The starting design is a 63-residue minibinder that lays two helices against its target, a MEKHLA domain-containing protein from Gammaproteobacteria.

Target sequence: MKKRPEILDSEYYLNHGIILQESLHRLTGEFLFDGGLVSMDRLWTAPFALVSHGTESDPILNFGNMSALLLFEQDWDDFVQTPSRLSAEAVAQSERGLFLEEVQKKGFINHYSGVRISSKGKRFRIDNAIVWNLHDRHGNFYGQAAIFRNWRFINS

Starting design: MKKLTVKEIIEMLDSIINLLSIAMSIYDYYSKNSPNKKEVMAKMFKIKDMLFDLLEEYDKALQ

Modelled complex:
Amino acid sequence: MKKRPEILDSEYYLNHGIILQESLHRLTGEFLFDGGLVSMDRLWTAPFALVSHGTESDPILNFGNMSALLLFEQDWDDFVQTPSRLSAEAVAQSERGLFLEEVQKKGFINHYSGVRISSKGKRFRIDNAIVWNLHDRHGNFYGQAAIFRNWRFINS
Amino acid sequence: MKKLTVKEIIEMLDSIINLLSIAMSIYDYYSKNSPNKKEVMAKMFKIKDMLFDLLEEYDKALQ
Repeated sequence: MKKRPEILDSEYYLNHGIILQESLHRLTGEFLFDGGLVSMDRLWTAPFALVSHGTESDPILNFGNMSALLLFEQDWDDFVQTPSRLSAEAVAQSERGLFLEEVQKKGFINHYSGVRISSKGKRFRIDNAIVWNLHDRHGNFYGQAAIFRNWRFINS
Repeated sequence: MKKLTVKEIIEMLDSIINLLSIAMSIYDYYSKNSPNKKEVMAKMFKIKDMLFDLLEEYDKALQ
């Protein structure tokens, strides 16, 4: 069990949680949780894996809940220093152009499936992930998030 | 080098799964008014599952 980072109680991360759900719902009509109530406590302990990155030119991961950290076998401090291109959001180079074009056009991609590798080299499949663009309450681009509710480790 | 060949096939199957996922997302979004959308989506989900089954069979060969 991963220790909950105290920084998640900050004003930044309370707002971050709101942006995650409001952006998802605006683009897809979906909610992170049944009933539509979001809190950072619920996000941290959720049975789904959720990750996000910011707006840097080489984006750095800025959030991973407990399920994501366990799945990628990283501690919080290491995770939020990791470039997104080295994580679950990474798309094979040959498909990257189509992926980016689709996300630019409609703001999200769903039904996304593939194989990812943890920091310790364990392969796992993800199914039906959603990747979506984040915008703050002023409409400014805030980053990108991905959620996967289903995964399973592959024999290695 | 037999293990390298199996690894290459696994990587190719993953690429096919990624591409199918993108096609499914495009179809789901742009075919909202298609009368047979549910049937087409169901077929694509079934194909994706079959591709994963095949990938996992090749993955067992690496052990």

All structures here, and the effect of every edit on binding, are computed predictions rather than measurements.

The binder's first helix runs along a target helix and strand. Binder N18, S21, S25 and D28 hydrogen-bond to the target stretch from N110 to S113, while binder I22 and Y29 supply nonpolar contacts. The second helix sets F45 against target H111 and F52 over the strands, and its E56 and D59 pair with target arginines. Every residue mentioned with a number above 63 belongs to the target. Each step edits the incumbent, the best design so far.

## Step 1: I22 and D59

Do I22→V and D59→K bring about stronger predicted binding than the incumbent's? No, it weakens greatly.

I22 nestles against target L98, F99 and I109, whereas the shorter valine only grazes I109. K59 pairs with target E89 but puts a positive charge beside R123, formerly D59's salt-bridge partner. Lost packing, repulsion or both could be responsible.

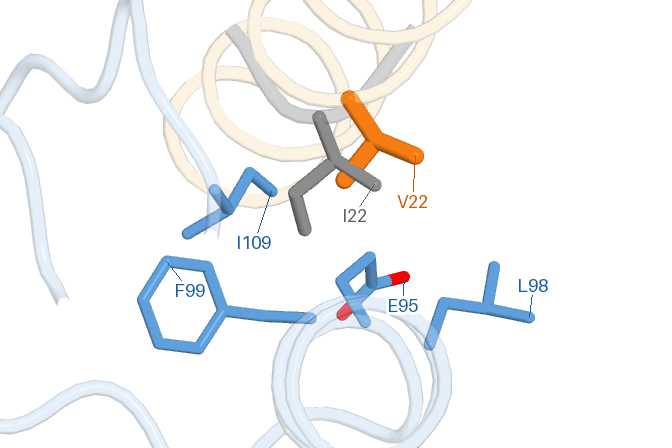
I22→V near target E95, L98, F99 and I109, with the old side chain gray, the new one orange and target residues blue. Here and below, any dashes link polar atoms that lie close in one sampled model; the text follows the consensus of the predictions, so the two can differ.

## Step 2: D59

Does D59→A leave the predicted affinity intact? Yes, it is essentially intact.

Alanine gives up the salt bridge to target R123 and only brushes I154, N155 and S156. That bridge appears dispensable, but with nothing gained, the incumbent stays.

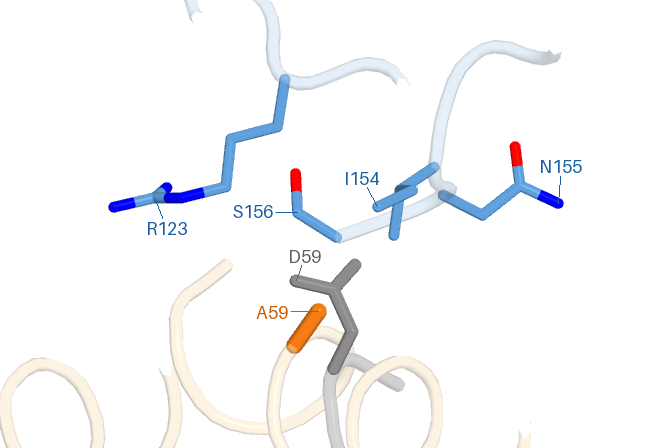
D59→A beside target R123, I154, N155 and S156.

## Step 3: D14 and D59

Would a variant with D14→A and D59→R lose grip on the target? Yes, its modelled grip would loosen.

A14 loses the aspartate's hydrogen bond to the backbone of target V115. R59, like the earlier lysine, pairs with E89 while sitting close to positive R123. Adding a positive charge here may cost more than removing a negative one, though neither edit is isolated.

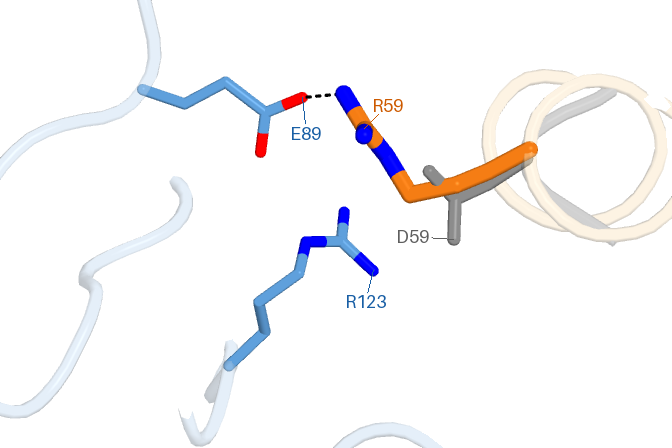
D59→R with target E89 and R123, the old binder laid onto the new pose.

## Step 4: D28 and E56

Should the variant with D28→Q and E56→Y be considered a downgrade? Yes, a large predicted downgrade.

Q28 keeps the hydrogen bonds to target N110 and H111. Y56 trades salt bridges with R125 and R152 for a hydrogen bond to R125 and contact with I154. The lost charge pairing is the more visible change, but either edit could contribute.

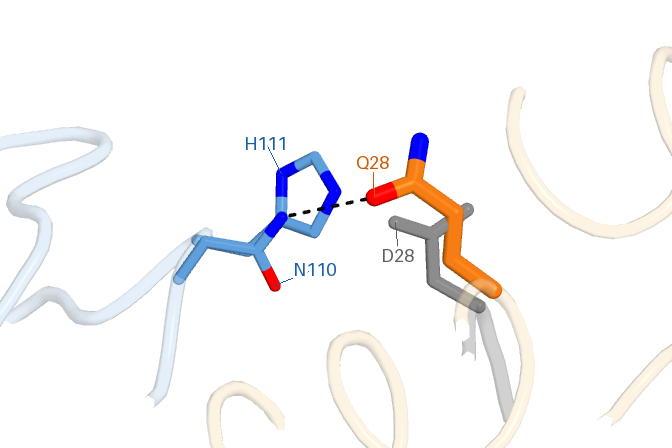
D28→Q next to target N110 and H111.

## Step 5: D28 and F45

If D28→Y and F45→L were made, would binding suffer? Yes, it is predicted to suffer.

Y28 still leans on target H111 but no longer hydrogen-bonds to it or to N110, and L45 loses the phenylalanine's contact with H111. Both edits thin the binder's hold around the same histidine.

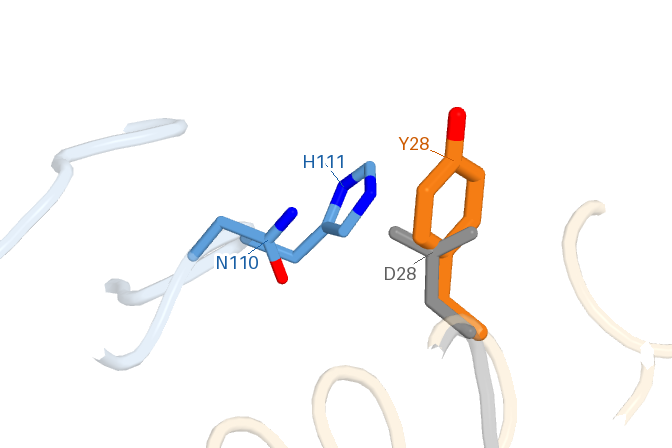
D28→Y with target N110 and H111.

## Step 6: F45 and D59

Do F45→L and D59→T bring about stronger binding? No, computed binding roughly matches the incumbent's.

L45 again falls short of target H111, and T59 rests on I154 and N155 without the R123 salt bridge. Since leucine is tolerated here, D28→Y is the likelier cause of the previous loss. Neither edit is kept.

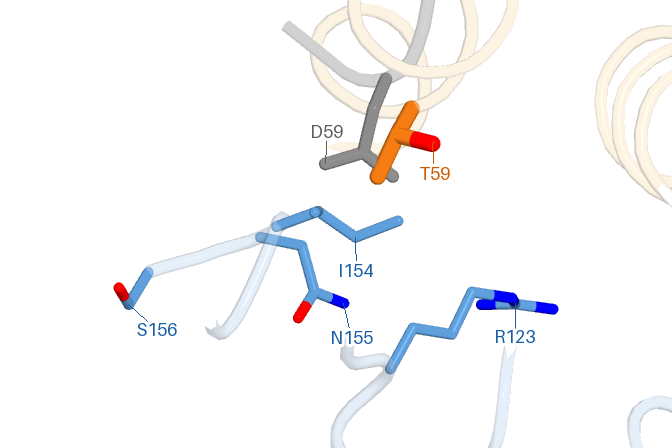
D59→T among target R123, I154, N155 and S156.

## Step 7: M41

Does M41→Q leave affinity intact? Yes, predicted affinity is about the same.

Methionine lies against target H111, while glutamine hardly reaches it. This contact seems to contribute little, and the incumbent keeps M41.

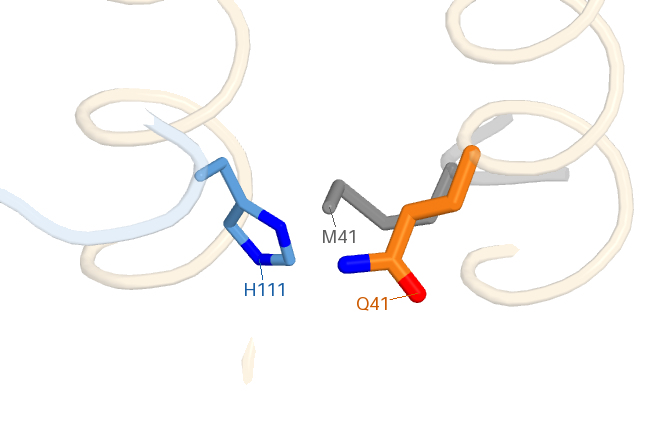
M41→Q beside target H111.

## Step 8: D59

Would the D59→N variant lose grip? No, its expected grip stays about the same.

Asparagine has aspartate's shape without its charge, so the bridge to target R123 goes, leaving faint contact with I154 and N155. A neutral residue again appears acceptable here, and the incumbent is unchanged.

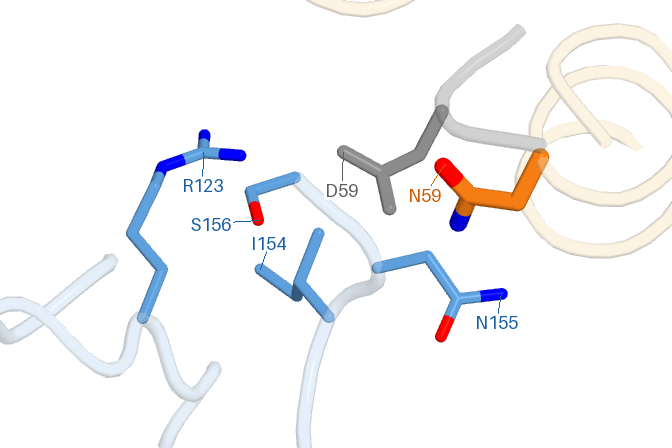
D59→N near target R123, I154, N155 and S156.

## Step 9: K7 and F52

Is the variant with K7→E and F52→Y a downgrade from the incumbent? No, it is a predicted upgrade, and both edits carry forward.

F52 lies on target S113, G114 and R125. Y52 lies on R125 and D127 and hydrogen-bonds to S113, its hydroxyl suiting this polar surface. Binder D14 and K48 gain salt bridges to R125 and D127 respectively, although D14 loses its bond to V115. Position 7 makes no lasting contact either way, so tyrosine is the likelier contributor, but the pair cannot be separated.

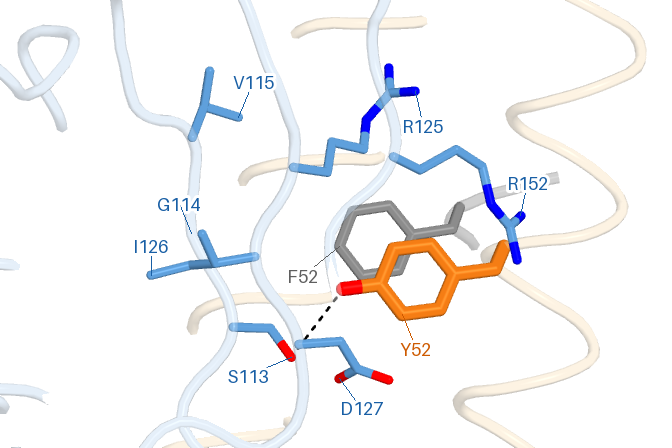
F52→Y with target S113, G114, V115, R125, I126, D127 and R152.

## Step 10: D28

If D28→A were made, would binding suffer? Yes, modelled binding would suffer.

Alanine cannot make the aspartate's hydrogen bonds to target N110 and H111, and it scarcely meets the histidine ring. This single edit suggests that D28's contacts help hold the interface together.

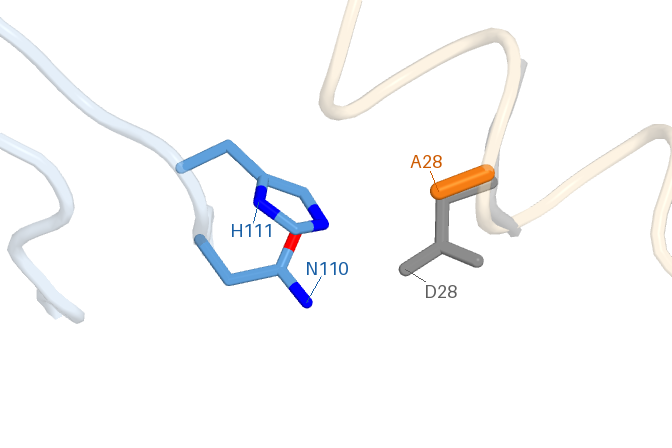
D28→A facing target N110 and H111.

## Step 11: Y29

Does Y29→D bring about stronger binding? No, predicted binding weakens sharply.

Tyrosine spans target K106 and F108, while aspartate reaches only K106. An acid beside a lysine looks attractive, but no salt bridge forms, and the lost aromatic contact probably matters more.

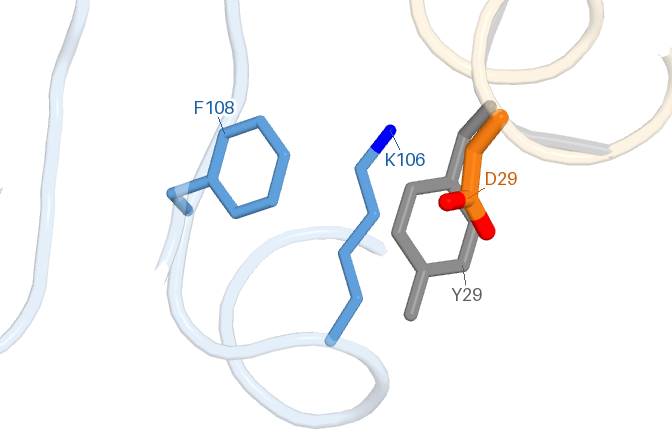
Y29→D alongside target K106 and F108.

## Step 12: S21

Does S21→D leave affinity intact? No, predicted affinity drops steeply.

Serine fits against target Y112 and S113 and hydrogen-bonds to the S113 backbone. The variant cannot be placed reliably on the target, so its contacts are unknown. A larger, charged group plausibly has no room so near the strand.

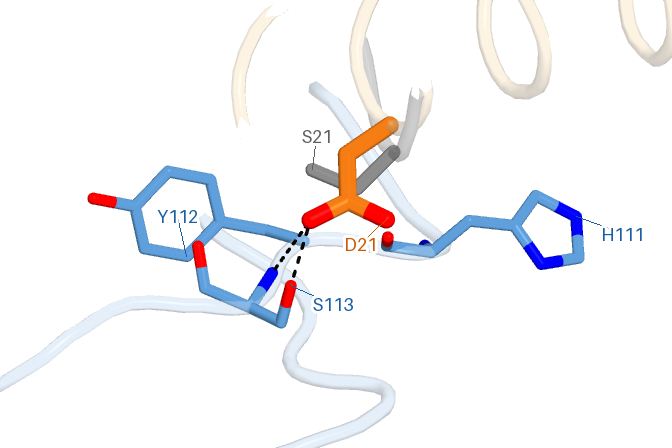
S21→D with target H111, Y112 and S113.

## Step 13: S25

Would the S25→H variant lose grip? Yes, its computed grip would loosen greatly.

Serine hydrogen-bonds to target K106 and N110. Histidine keeps the bond to the N110 backbone and reaches E102 and F108, but loses the other hydrogen bonds, while binder N18 lets go of Y112 and S113. The bulky ring seems to disturb a closely fitted network.

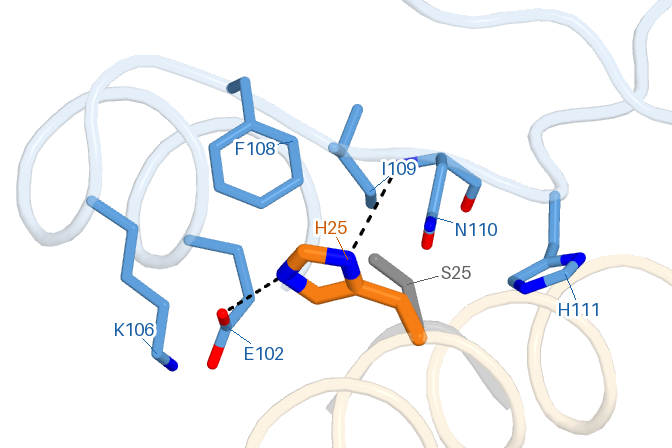
S25→H amid target E102, K106, F108, I109, N110 and H111.

## Step 14: Y30

Should Y30→A count as a downgrade? Yes, it is a predicted downgrade.

Y30 only skims target E102, K105 and K106, and alanine makes no lasting contact. Such light contacts do not readily explain the loss.

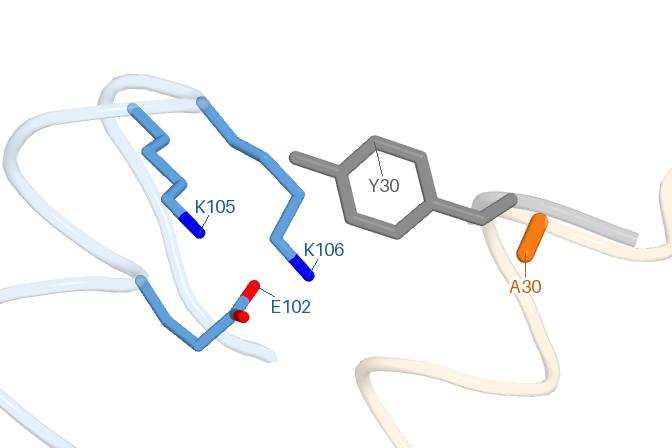
Y30→A near target E102, K105 and K106.

## Step 15: I26 and D28

If I26→L and D28→E were made, would binding suffer? Yes, it is expected to suffer badly.

L26 still rests on target E102 and adds a backbone hydrogen bond to it, while E28 retains the bonds to N110 and H111. Binder S21 rearranges its contacts with the strand, but nothing clearly accounts for so large a loss. Exact side-chain shape may matter at either position.

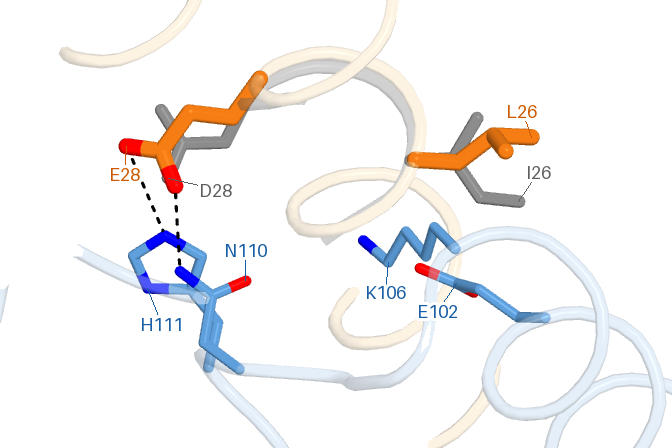
I26→L and D28→E with target E102, K106, N110 and H111.

## Step 16: S21

Does S21→N bring about stronger binding than the incumbent's? No, modelled binding is far weaker.

Serine's snug fit against target Y112 and S113 again gives way to a complex too uncertain to interpret. Because asparagine is neutral, size explains both replacements better than charge does.

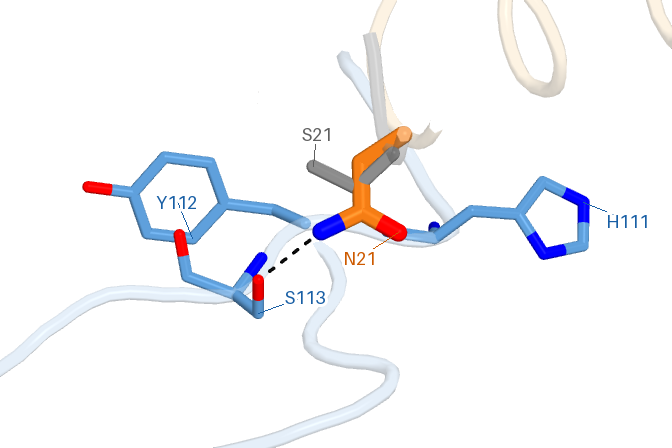
S21→N beside target H111, Y112 and S113.

## Step 17: N18

Does N18→T leave affinity where it is? No, predicted affinity actually increases, and this variant becomes the incumbent.

Threonine keeps the hydrogen bond to the backbone of target S113 and exchanges the one to Y112 for packing against Y112 and E95. Its hydroxyl and methyl groups may suit a site that offers both a polar backbone and an aromatic ring. The gain comes even though binder I22 loses contact with F99.

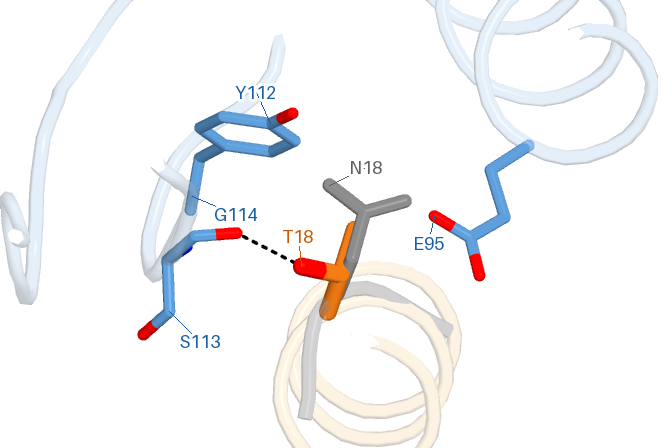
N18→T with target E95, Y112, S113 and G114.

## Step 18: K3 and K37

Would a variant with K3→E and K37→H lose grip? No, its predicted grip stays about the same.

Neither position steadily touches the target before or after, which probably explains why their charges matter little. The edits are not kept.

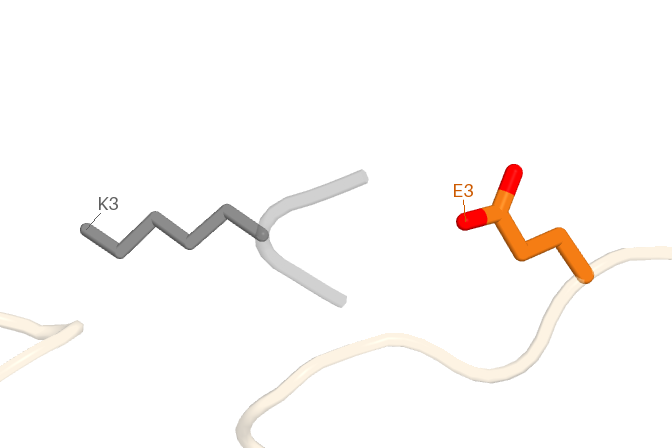
K3→E, with the old binder laid onto the new pose and no target residue close enough to draw.

## Step 19: D49

Is D49→Q a downgrade from the incumbent? No, it is predicted to be essentially a lateral move.

Neither aspartate nor glutamine holds a contact with the target, so removing this charge appears harmless. The incumbent keeps D49.

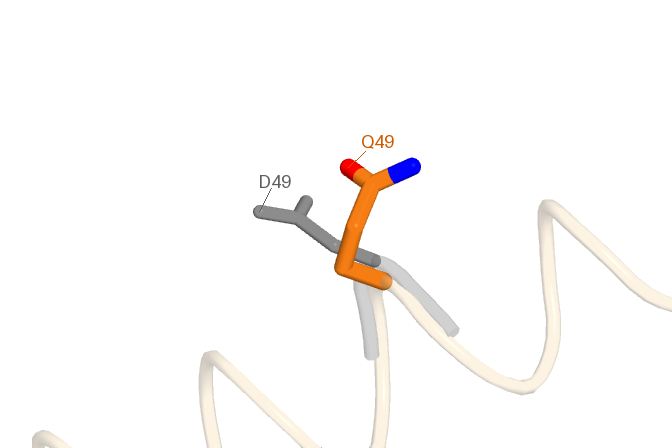
D49→Q, with no target residue near enough to show.

## The resulting design

The best design carries K7→E, N18→T and F52→Y, and is predicted to bind far better than the start.

Final sequence: MKKLTVEEIIEMLDSIITLLSIAMSIYDYYSKNSPNKKEVMAKMFKIKDMLYDLLEEYDKALQ

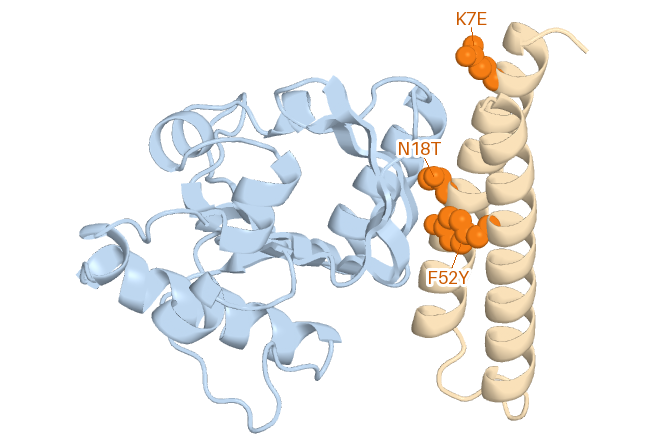
The whole final complex, with the target pale blue, the binder pale orange and the side chains that differ from the start as orange spheres.

The predictions favor a first helix that presents small polar side chains to target N110 through S113: threonine at binder position 18 and serines at 21 and 25. Around them, they favor aspartate at 28 for hydrogen bonds to target N110 and H111, an aromatic ring at 29 against K106 and F108, and tyrosine at 30 for less evident reasons. Isoleucine is the safer choice at 22 and 26, though each is changed only alongside another edit.

On the second helix, tyrosine at 52 appears to suit the polar patch around target S113 and D127, with the caveat that it arrives together with E7. Binder positions 3, 37, 41, 45 and 49 tolerate the replacements tried, and 59 accepts small neutral residues.

Paired edits suggest caution over a positive charge at 59, alanine at 14, tyrosine at 56 and a longer side chain at 28. What the predictions most clearly disfavor is extra bulk at 21 or 25, or trading the ring at 29 for a short acid.